# A nanobody against a bacterial DUF4145 domain-containing protein

Target sequence: MLDGITMERRAQIDVVSDFLSQAERLLSTKNVHPAAPTVIIGASLEEFLRNWIEEVGLSLGNKKLSLDAYATILREAELIAKQDIKDITSWSGLRNHAAHGEWGEVQDKQRINLMLEGVNLFMRKYGGRNS

Starting nanobody, numbered sequentially like the target: EVQLLESGGGLVQPGGSLRLSCAASGRTVSELRMAWFRQAPGKERELVSEITKSGRTKYADSVKGRFTISRDNSKNTLYLQMNSLKPEDTAVYYCNAVDVNDYGTSLYWGQGTLVTVSS

Predicted complex (target, then binder):
């Protein structure tokens, strides 16, 4: 493993990417409330960040395990940019609304599609080696 | 490709000092987040110290005040100065680098260097 991410992390990124494809299909389904794909997108991002933190051996400390906590840990290590914190905080808010039954806050499919596109781009930037 | 080559491990008495080196190639050390990890027999690998691209440092509580992480850009090398060594510092020490660039994110490890602190 001289020039890339571990085989374990690559396999996990593939699984998370498949979940994001499923969220995309749910967003295109007329009888599915956008809260469902929103939860999937948020959970997928959470798993991606947690695996990354574990792979590089960063400490989770005593904090509750959340998207915002994971983003702070990665930002303090300077592995993600300040703009990424803003993006993750916005996505965390949407995921929390969806998960807590505040579905009026995630009614707009276009907003959730932008979240999906943003998370996909974030994971593409940080999730693998490009040739 | 970043390649990392550790050196400087060995046998030392309690209270002694060692300096570990990690020579990097392929990228400059100031463009990487770098760290030292250690793994004692029968224990999980743990973070010892890290240095960010901007030069901010962090230390595990167990080594604060005794260990110092640094880098020398002219030699493209990461260092760990270990003072006041204790038997519990006995472990294989690993150099680690995370490269986040326009092409993605890559993680690199050295081969490890053994440090034995024996009374």
């Amino acid at each position: 493993m001289l020039d890339g991410i571990t085989m374990e992390r690559r396999a996990q990124i593939d699984v998370v990417s498949d979940f994001l494809s499923q969220a995309e299909r749910l967003l295109s389904t007329k009888n599915v409330h956008p809260a469902a794909p929103t939860v999937i997108i948020g959970a997928s991002l959470e798993e991606f960040l947690r695996n990354w933190i574990e792979e590089v051996g960063l400490s989770l400390g005593n904090k509750k395990l959340s998207l915002d906590a994971y983003a702070t840990i990665l930002r303090e290590a300077e592995l993600i940019a300040k703009q990424d914190i803003k993006d993750i905080t916005s996505w965390s808010g949407l995921r929390n609304h969806a998960a807590h039954g505040e579905w009026g806050e995630v009614q707009d499919k276009q907003r959730i599609n932008l979240m999906l596109e943003g998370v996909n781009l974030f994971m593409r930037k940080y999730g693998g080696r490009n040739s | 490709e970043v390649q990392l080559l550790e050196s400087g491990g060995g046998l030392v008495q309690p209270g002694g000092s060692l300096r570990l080196s990690c020579a990097a190639s392929g990228r400059t050390v100031s463009e990487l987040r770098m760290a030292w990890f250690r793994q004692a027999p029968g224990k999980e690998r743990e973070l010892v110290s890290e240095i960010t691209k901007s030069g901010r440092t962090k230390y595990a509580d167990s080594v604060k005040g005794r260990f110092t992480i640094s880098r020398d850009n002219s030699k493209n090398t990461l260092y760990l100065q270990m003072n006041s060594l204790k038997p519990e510092d006995t472990a294989v020490y690993y150099c680690n680098a995370v490269d986040v660039n326009d092409y993605g994110t890559s993680l690199y490890w050295g081969q490890g260097t053994l440090v034995t602190v024996s009374s």

All structures and binding outcomes here are computed predictions, and none has been tested by experiment.

## The CDR loops

R56K, D102G and Y103R, applied together to the starting nanobody, yield a tighter predicted binder. K56 only grazes target E78, giving up the arginine's salt bridge there and its hydrogen bond to the E76 backbone. G102 and R103 lightly touch target R124 and K125. Nearby, binder G104 gains a backbone hydrogen bond with target K125, and T105 gains hydrogen bonds to target W52 and Y126. Better seating of CDR3 may explain the gain, though no single substitution can be credited. This mutant becomes the reference for comparison.

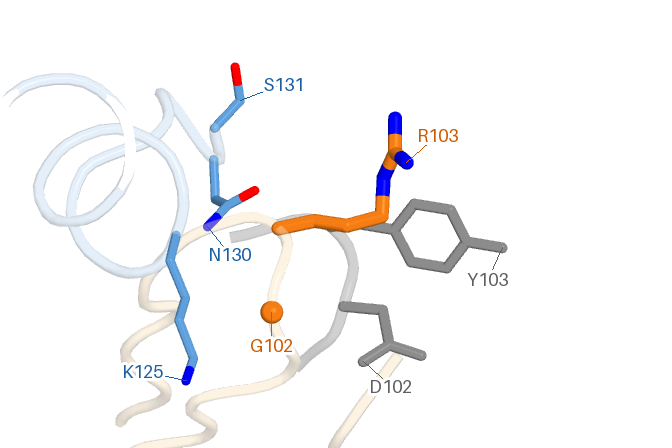
Y103R and D102G near target K125, N130 and S131, with old side chains in gray, new ones in orange and target residues in blue. Each close-up shows one of several predicted models, with close polar atoms joined by dashes; only those that persist from model to model count as bonds in the text.

Introduced into the reference, R33D produces a large loss in predicted binding. In CDR1, R33 rests on target L79 and hydrogen-bonds to the V56 backbone, whereas the mutant cannot be placed reliably. Aspartate is probably too short to cover this hydrophobic patch, and it brings negative charge toward an acidic region. R33 stays.

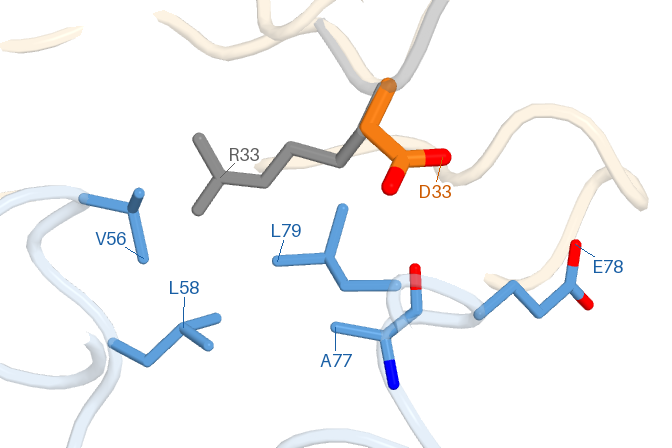
R33D overlaid on the reference pose, beside target V56, L58, A77, E78 and L79.

With T52P and G104A, the binder likely ranks far below the reference. T52 in CDR2 lies against target A77 and E78 and hydrogen-bonds to E78, while G104 in CDR3 pairs with the K125 backbone. No dependable complex emerges. Proline removes a hydroxyl and alanine restricts a flexible backbone, so either could be responsible. Neither is kept.

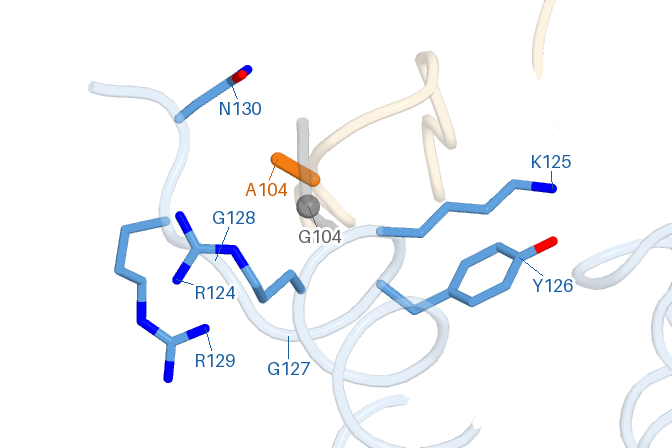
G104A beside the target stretch from R124 to N130.

## Target R129 and the patch around L79

Next is N101D, which is predicted to bind more strongly than the reference. N101 in CDR3 has no persistent contact, but D101 forms a salt bridge with target R129, the likely source of the gain. The loop also adjusts: binder T105 switches its backbone pairing from target Y126 to G127 and loses its hydrogen bond to W52, and V100 leaves target L79. Binder R103 gains a backbone hydrogen bond to R129, although this brings like charges close. The mutant is the new reference.

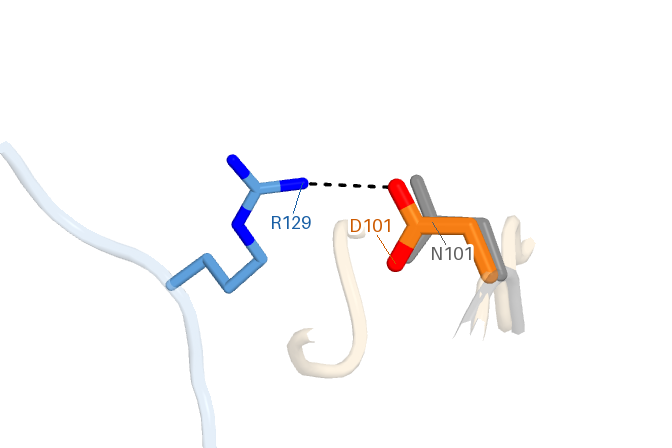
N101D and target R129.

R33Y with S106G yields a tighter modelled binder. Y33 gives up the hydrogen bond to target V56 but spreads its ring across L58, A77 and L79, a surface that plausibly suits an aromatic side chain. G106, like the serine, only brushes target R129. Binder D99 now lies against R129, with a salt bridge and a backbone hydrogen bond, while R103 loses both its bond and its like-charge encounter there. The two contributions cannot be separated, and both substitutions enter the reference.

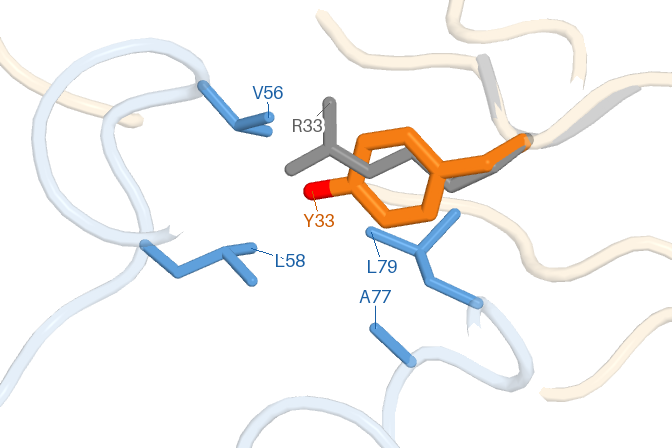
R33Y among target V56, L58, A77 and L79.

Introduced into this reference, V100L produces a steep drop in predicted binding. V100 in CDR3 nestles against target W52 and L79, and the leucine version finds no reliable pose. Both side chains are hydrophobic, so shape is the likely problem: leucine reaches farther and branches differently. Valine is retained.

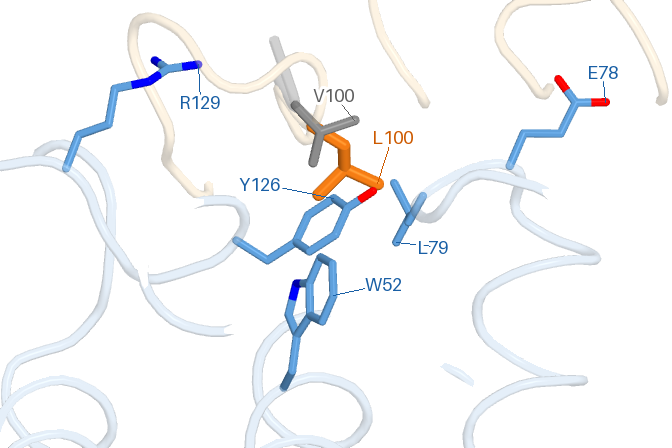
V100L overlaid on the reference pose, with target W52, E78, L79, Y126 and R129.

With D99Y and Y108L in CDR3, the binder likely ranks below the reference. Y99 still touches and hydrogen-bonds to target R129 but cannot form a salt bridge. L108 loses the tyrosine's hydrogen bond to R129 and only skims target D3. Binder V100 also leaves target W52 and L79, and G104 loses its bond to K125. A weaker hold on R129 may loosen the whole loop. Both substitutions are dropped.

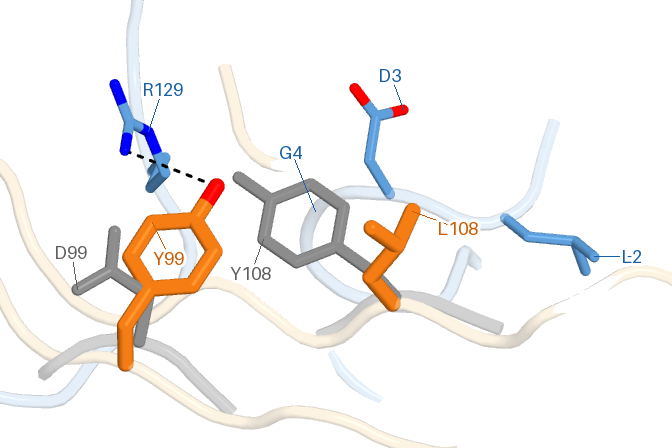
D99Y and Y108L with target L2, D3, G4 and R129.

## CDR2 at target E78

T52S is predicted to bind far more weakly than the reference. Threonine contacts target A77 and E78 and hydrogen-bonds to E78, but serine holds no lasting contact despite keeping a hydroxyl. The pose shifts, binder K53 loses its backbone bond to E78, and V100 comes away from target W52 and L79. Threonine's methyl group probably supplies packing and orients the hydroxyl. T52 stays.

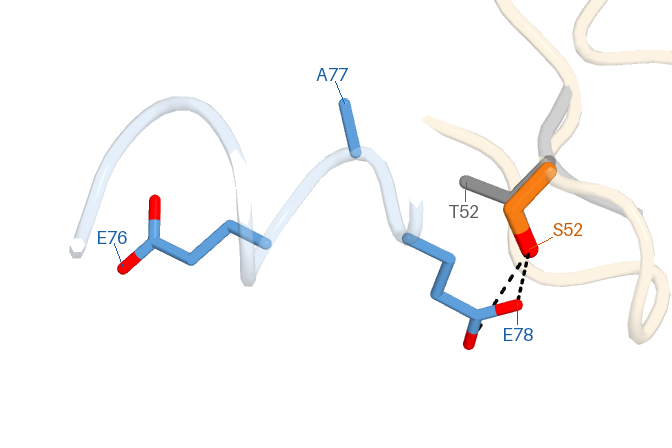
T52S beside target E76, A77 and E78.

S54N, applied to the reference, yields a much looser predicted binder. S54 hydrogen-bonds to target E78 through both backbone and side chain, and with asparagine no convincing arrangement is found. An amide can also donate hydrogen bonds, but it may be too long to do so where the compact serine does. The reference is unchanged.

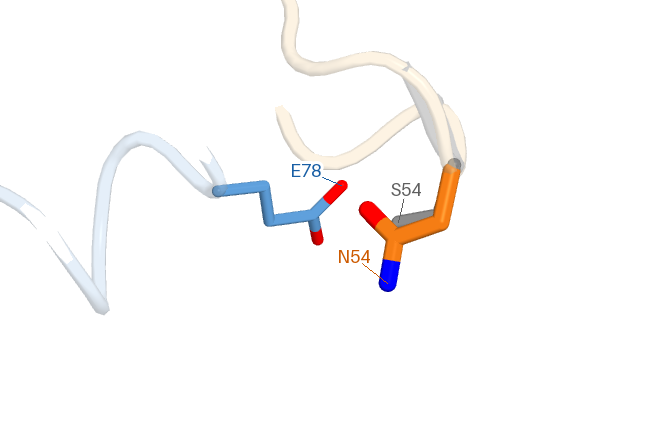
S54N overlaid on the reference pose, next to target E78.

## CDR3 beside target K125

Introduced alone, G104S produces a large loss in computed binding. G104 makes a backbone-to-backbone hydrogen bond with target K125, while the serine mutant has no trustworthy placement. The loop may need a backbone conformation that favors glycine, or may have no room for a side chain. The substitution is discarded.

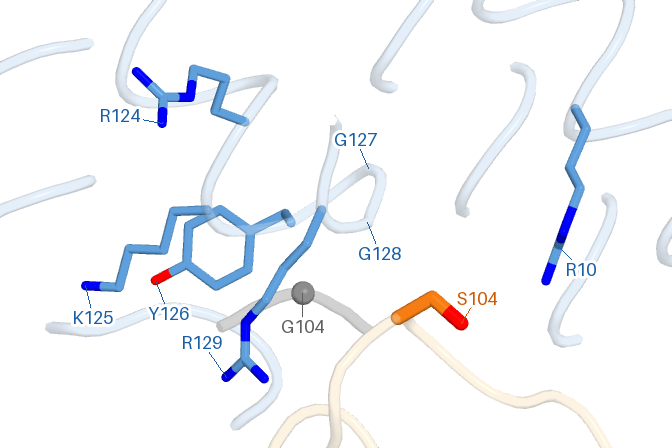
G104S with target R10 and the stretch from R124 to R129.

With G104Q, the binder likely ranks far below the reference. Again, a defined complex with a bond to target K125 gives way to an uncertain one. Small and long polar side chains fare alike, which suggests that having any side chain is the difficulty and fits the earlier mutant containing G104A. Glycine remains.

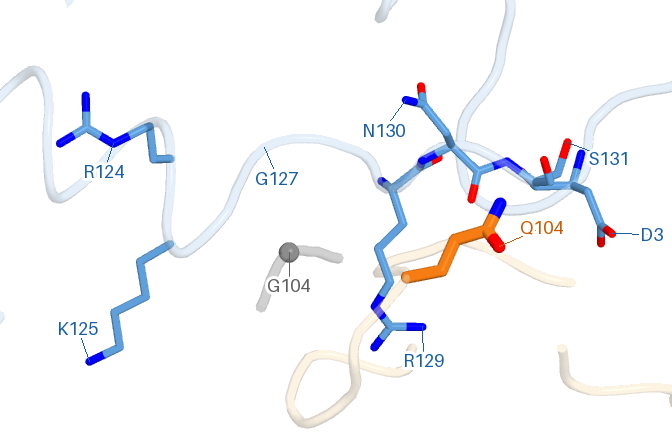
G104Q overlaid on the reference pose, with target D3, R124, K125, G127, R129, N130 and S131.

## CDR2 and the two sides of CDR3

The pair T52Y and G106S is predicted to bind more weakly than the reference. Y52 lies across target E76, A77 and E78 but lacks threonine's hydrogen bond, and binder K58 loses its salt bridge with E76. S106 still only brushes target R129, yet binder D99 loses its packing and backbone bond there. Binder Y33 gains contact with target V56, but the added packing apparently does not repay these losses. Neither substitution is carried forward.

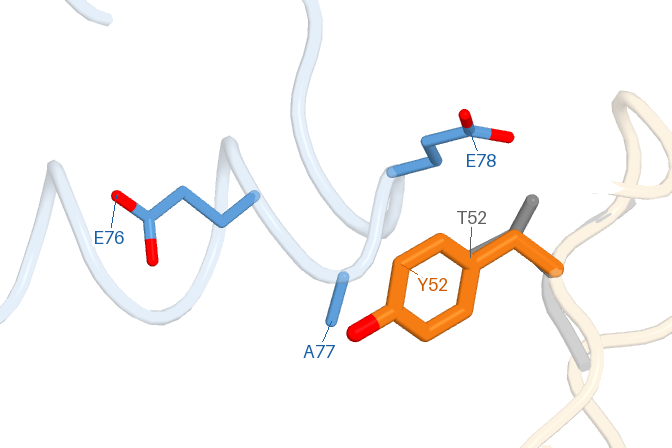
T52Y against target E76, A77 and E78.

N96D, G102S and G106I, applied together in CDR3, yield a far looser modelled binder. The original residues only graze target V56, K125 and R129, respectively, so lost contacts hardly explain why the mutant has no reliable pose. Replacing two glycines may reshape the loop, or the new charge may be poorly accommodated. All three are set aside.

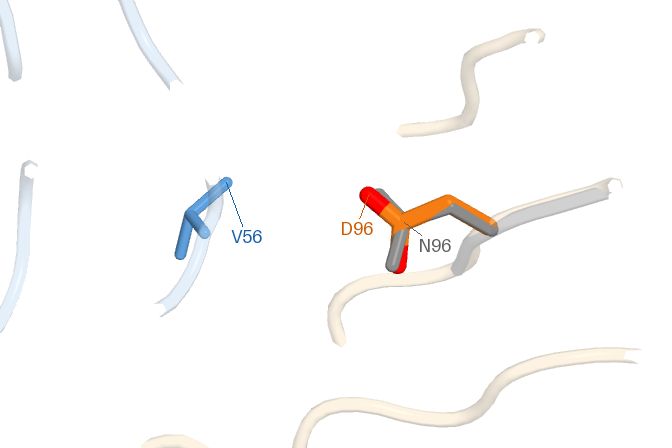
N96D overlaid on the reference pose, near target V56.

Introduced into the reference, D99N and G102T produce a large loss in predicted binding. N99 keeps none of the aspartate's contacts with target R129, and T102 loses glycine's faint touch on K125. Binder V100 and G104 also lose their contacts, as in the mutant containing D99Y. This repetition points to the charge at position 99, though neither mutant isolates it. The reference stands.

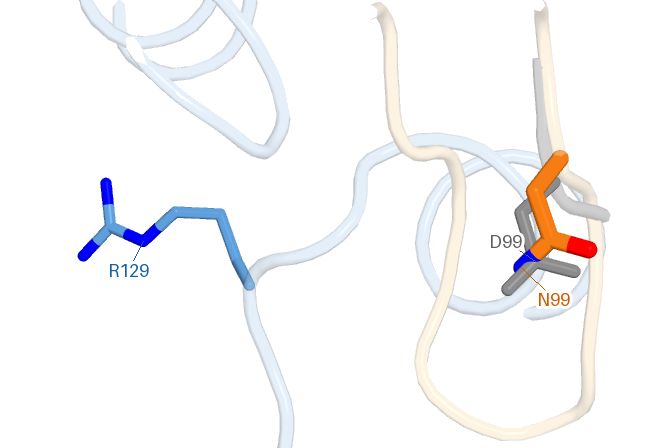
D99N and target R129.

With G106P, the binder likely ranks below the reference. Proline trades a faint contact with target R129 for packing against target G4, and binder T105 gains contact with target Y126. However, binder D99 loses its salt bridge, backbone bond and packing with R129. D99 is also less engaged with serine at 106, suggesting that glycine lets the loop present it to R129. G106 stays.

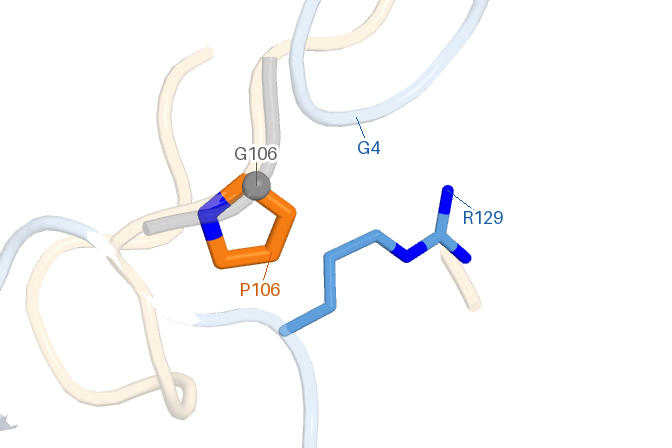
G106P with target G4 and R129.

The combination of S54F, R103Y and L107F is predicted to bind far more weakly than the reference. Before the change, S54 hydrogen-bonds to target E78, R103 grazes K125 and R129, and L107 rests on E55 and V56. Afterward, no credible pose is found. Losing the serine hydroxyl is a plausible cause, given S54N, but crowding by the new rings could also contribute. None is kept.

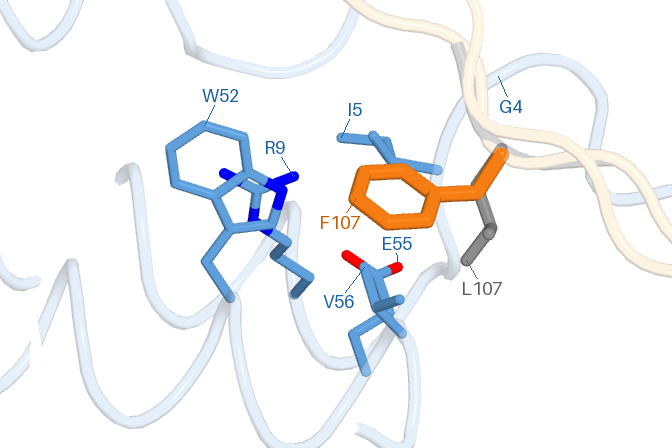
L107F overlaid on the reference pose, with target G4, I5, R9, W52, E55 and V56.

## What the target wants from a binder

The best design is the reference reached with R33Y and S106G, which also carries R56K, N101D, D102G and Y103R. It is predicted to bind far better than the starting nanobody, with moderate confidence in the modelled interface.

Final sequence: EVQLLESGGGLVQPGGSLRLSCAASGRTVSELYMAWFRQAPGKERELVSEITKSGKTKYADSVKGRFTISRDNSKNTLYLQMNSLKPEDTAVYYCNAVDVDGRGTGLYWGQGTLVTVSS

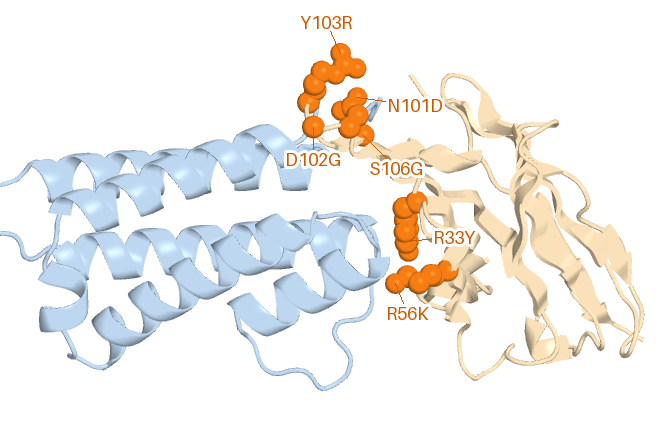
The final complex, with the target in pale blue, the binder in pale orange and side chains that differ from the start as orange spheres.

At target E78, the predictions favor small hydroxyl side chains, specifically binder T52 and S54, supported by the K53 backbone. Binder K56 and K58 add salt bridges to target E78 and E76, respectively.

The target surface formed by W52, V56, L58, A77 and L79 favors closely fitted nonpolar groups: an aromatic ring at binder position 33 and a compact valine at 100. Binder V98 and L107 extend this packing, and framework F37 rests on target G57.

The target loop from K125 to R129 favors backbone pairing with binder G104 and T105, and acidic side chains at 99 and 101 for R129, which binder Y108 also hydrogen-bonds. Glycine at 106 appears to support this arrangement.

The predictions argue against aspartate at binder position 33, side chains at 104, proline at 106 and, less directly, removing the charge at 99. They also disfavor the seemingly conservative T52S, S54N and V100L, suggesting that this target needs the exact side-chain shape as well as suitable chemistry.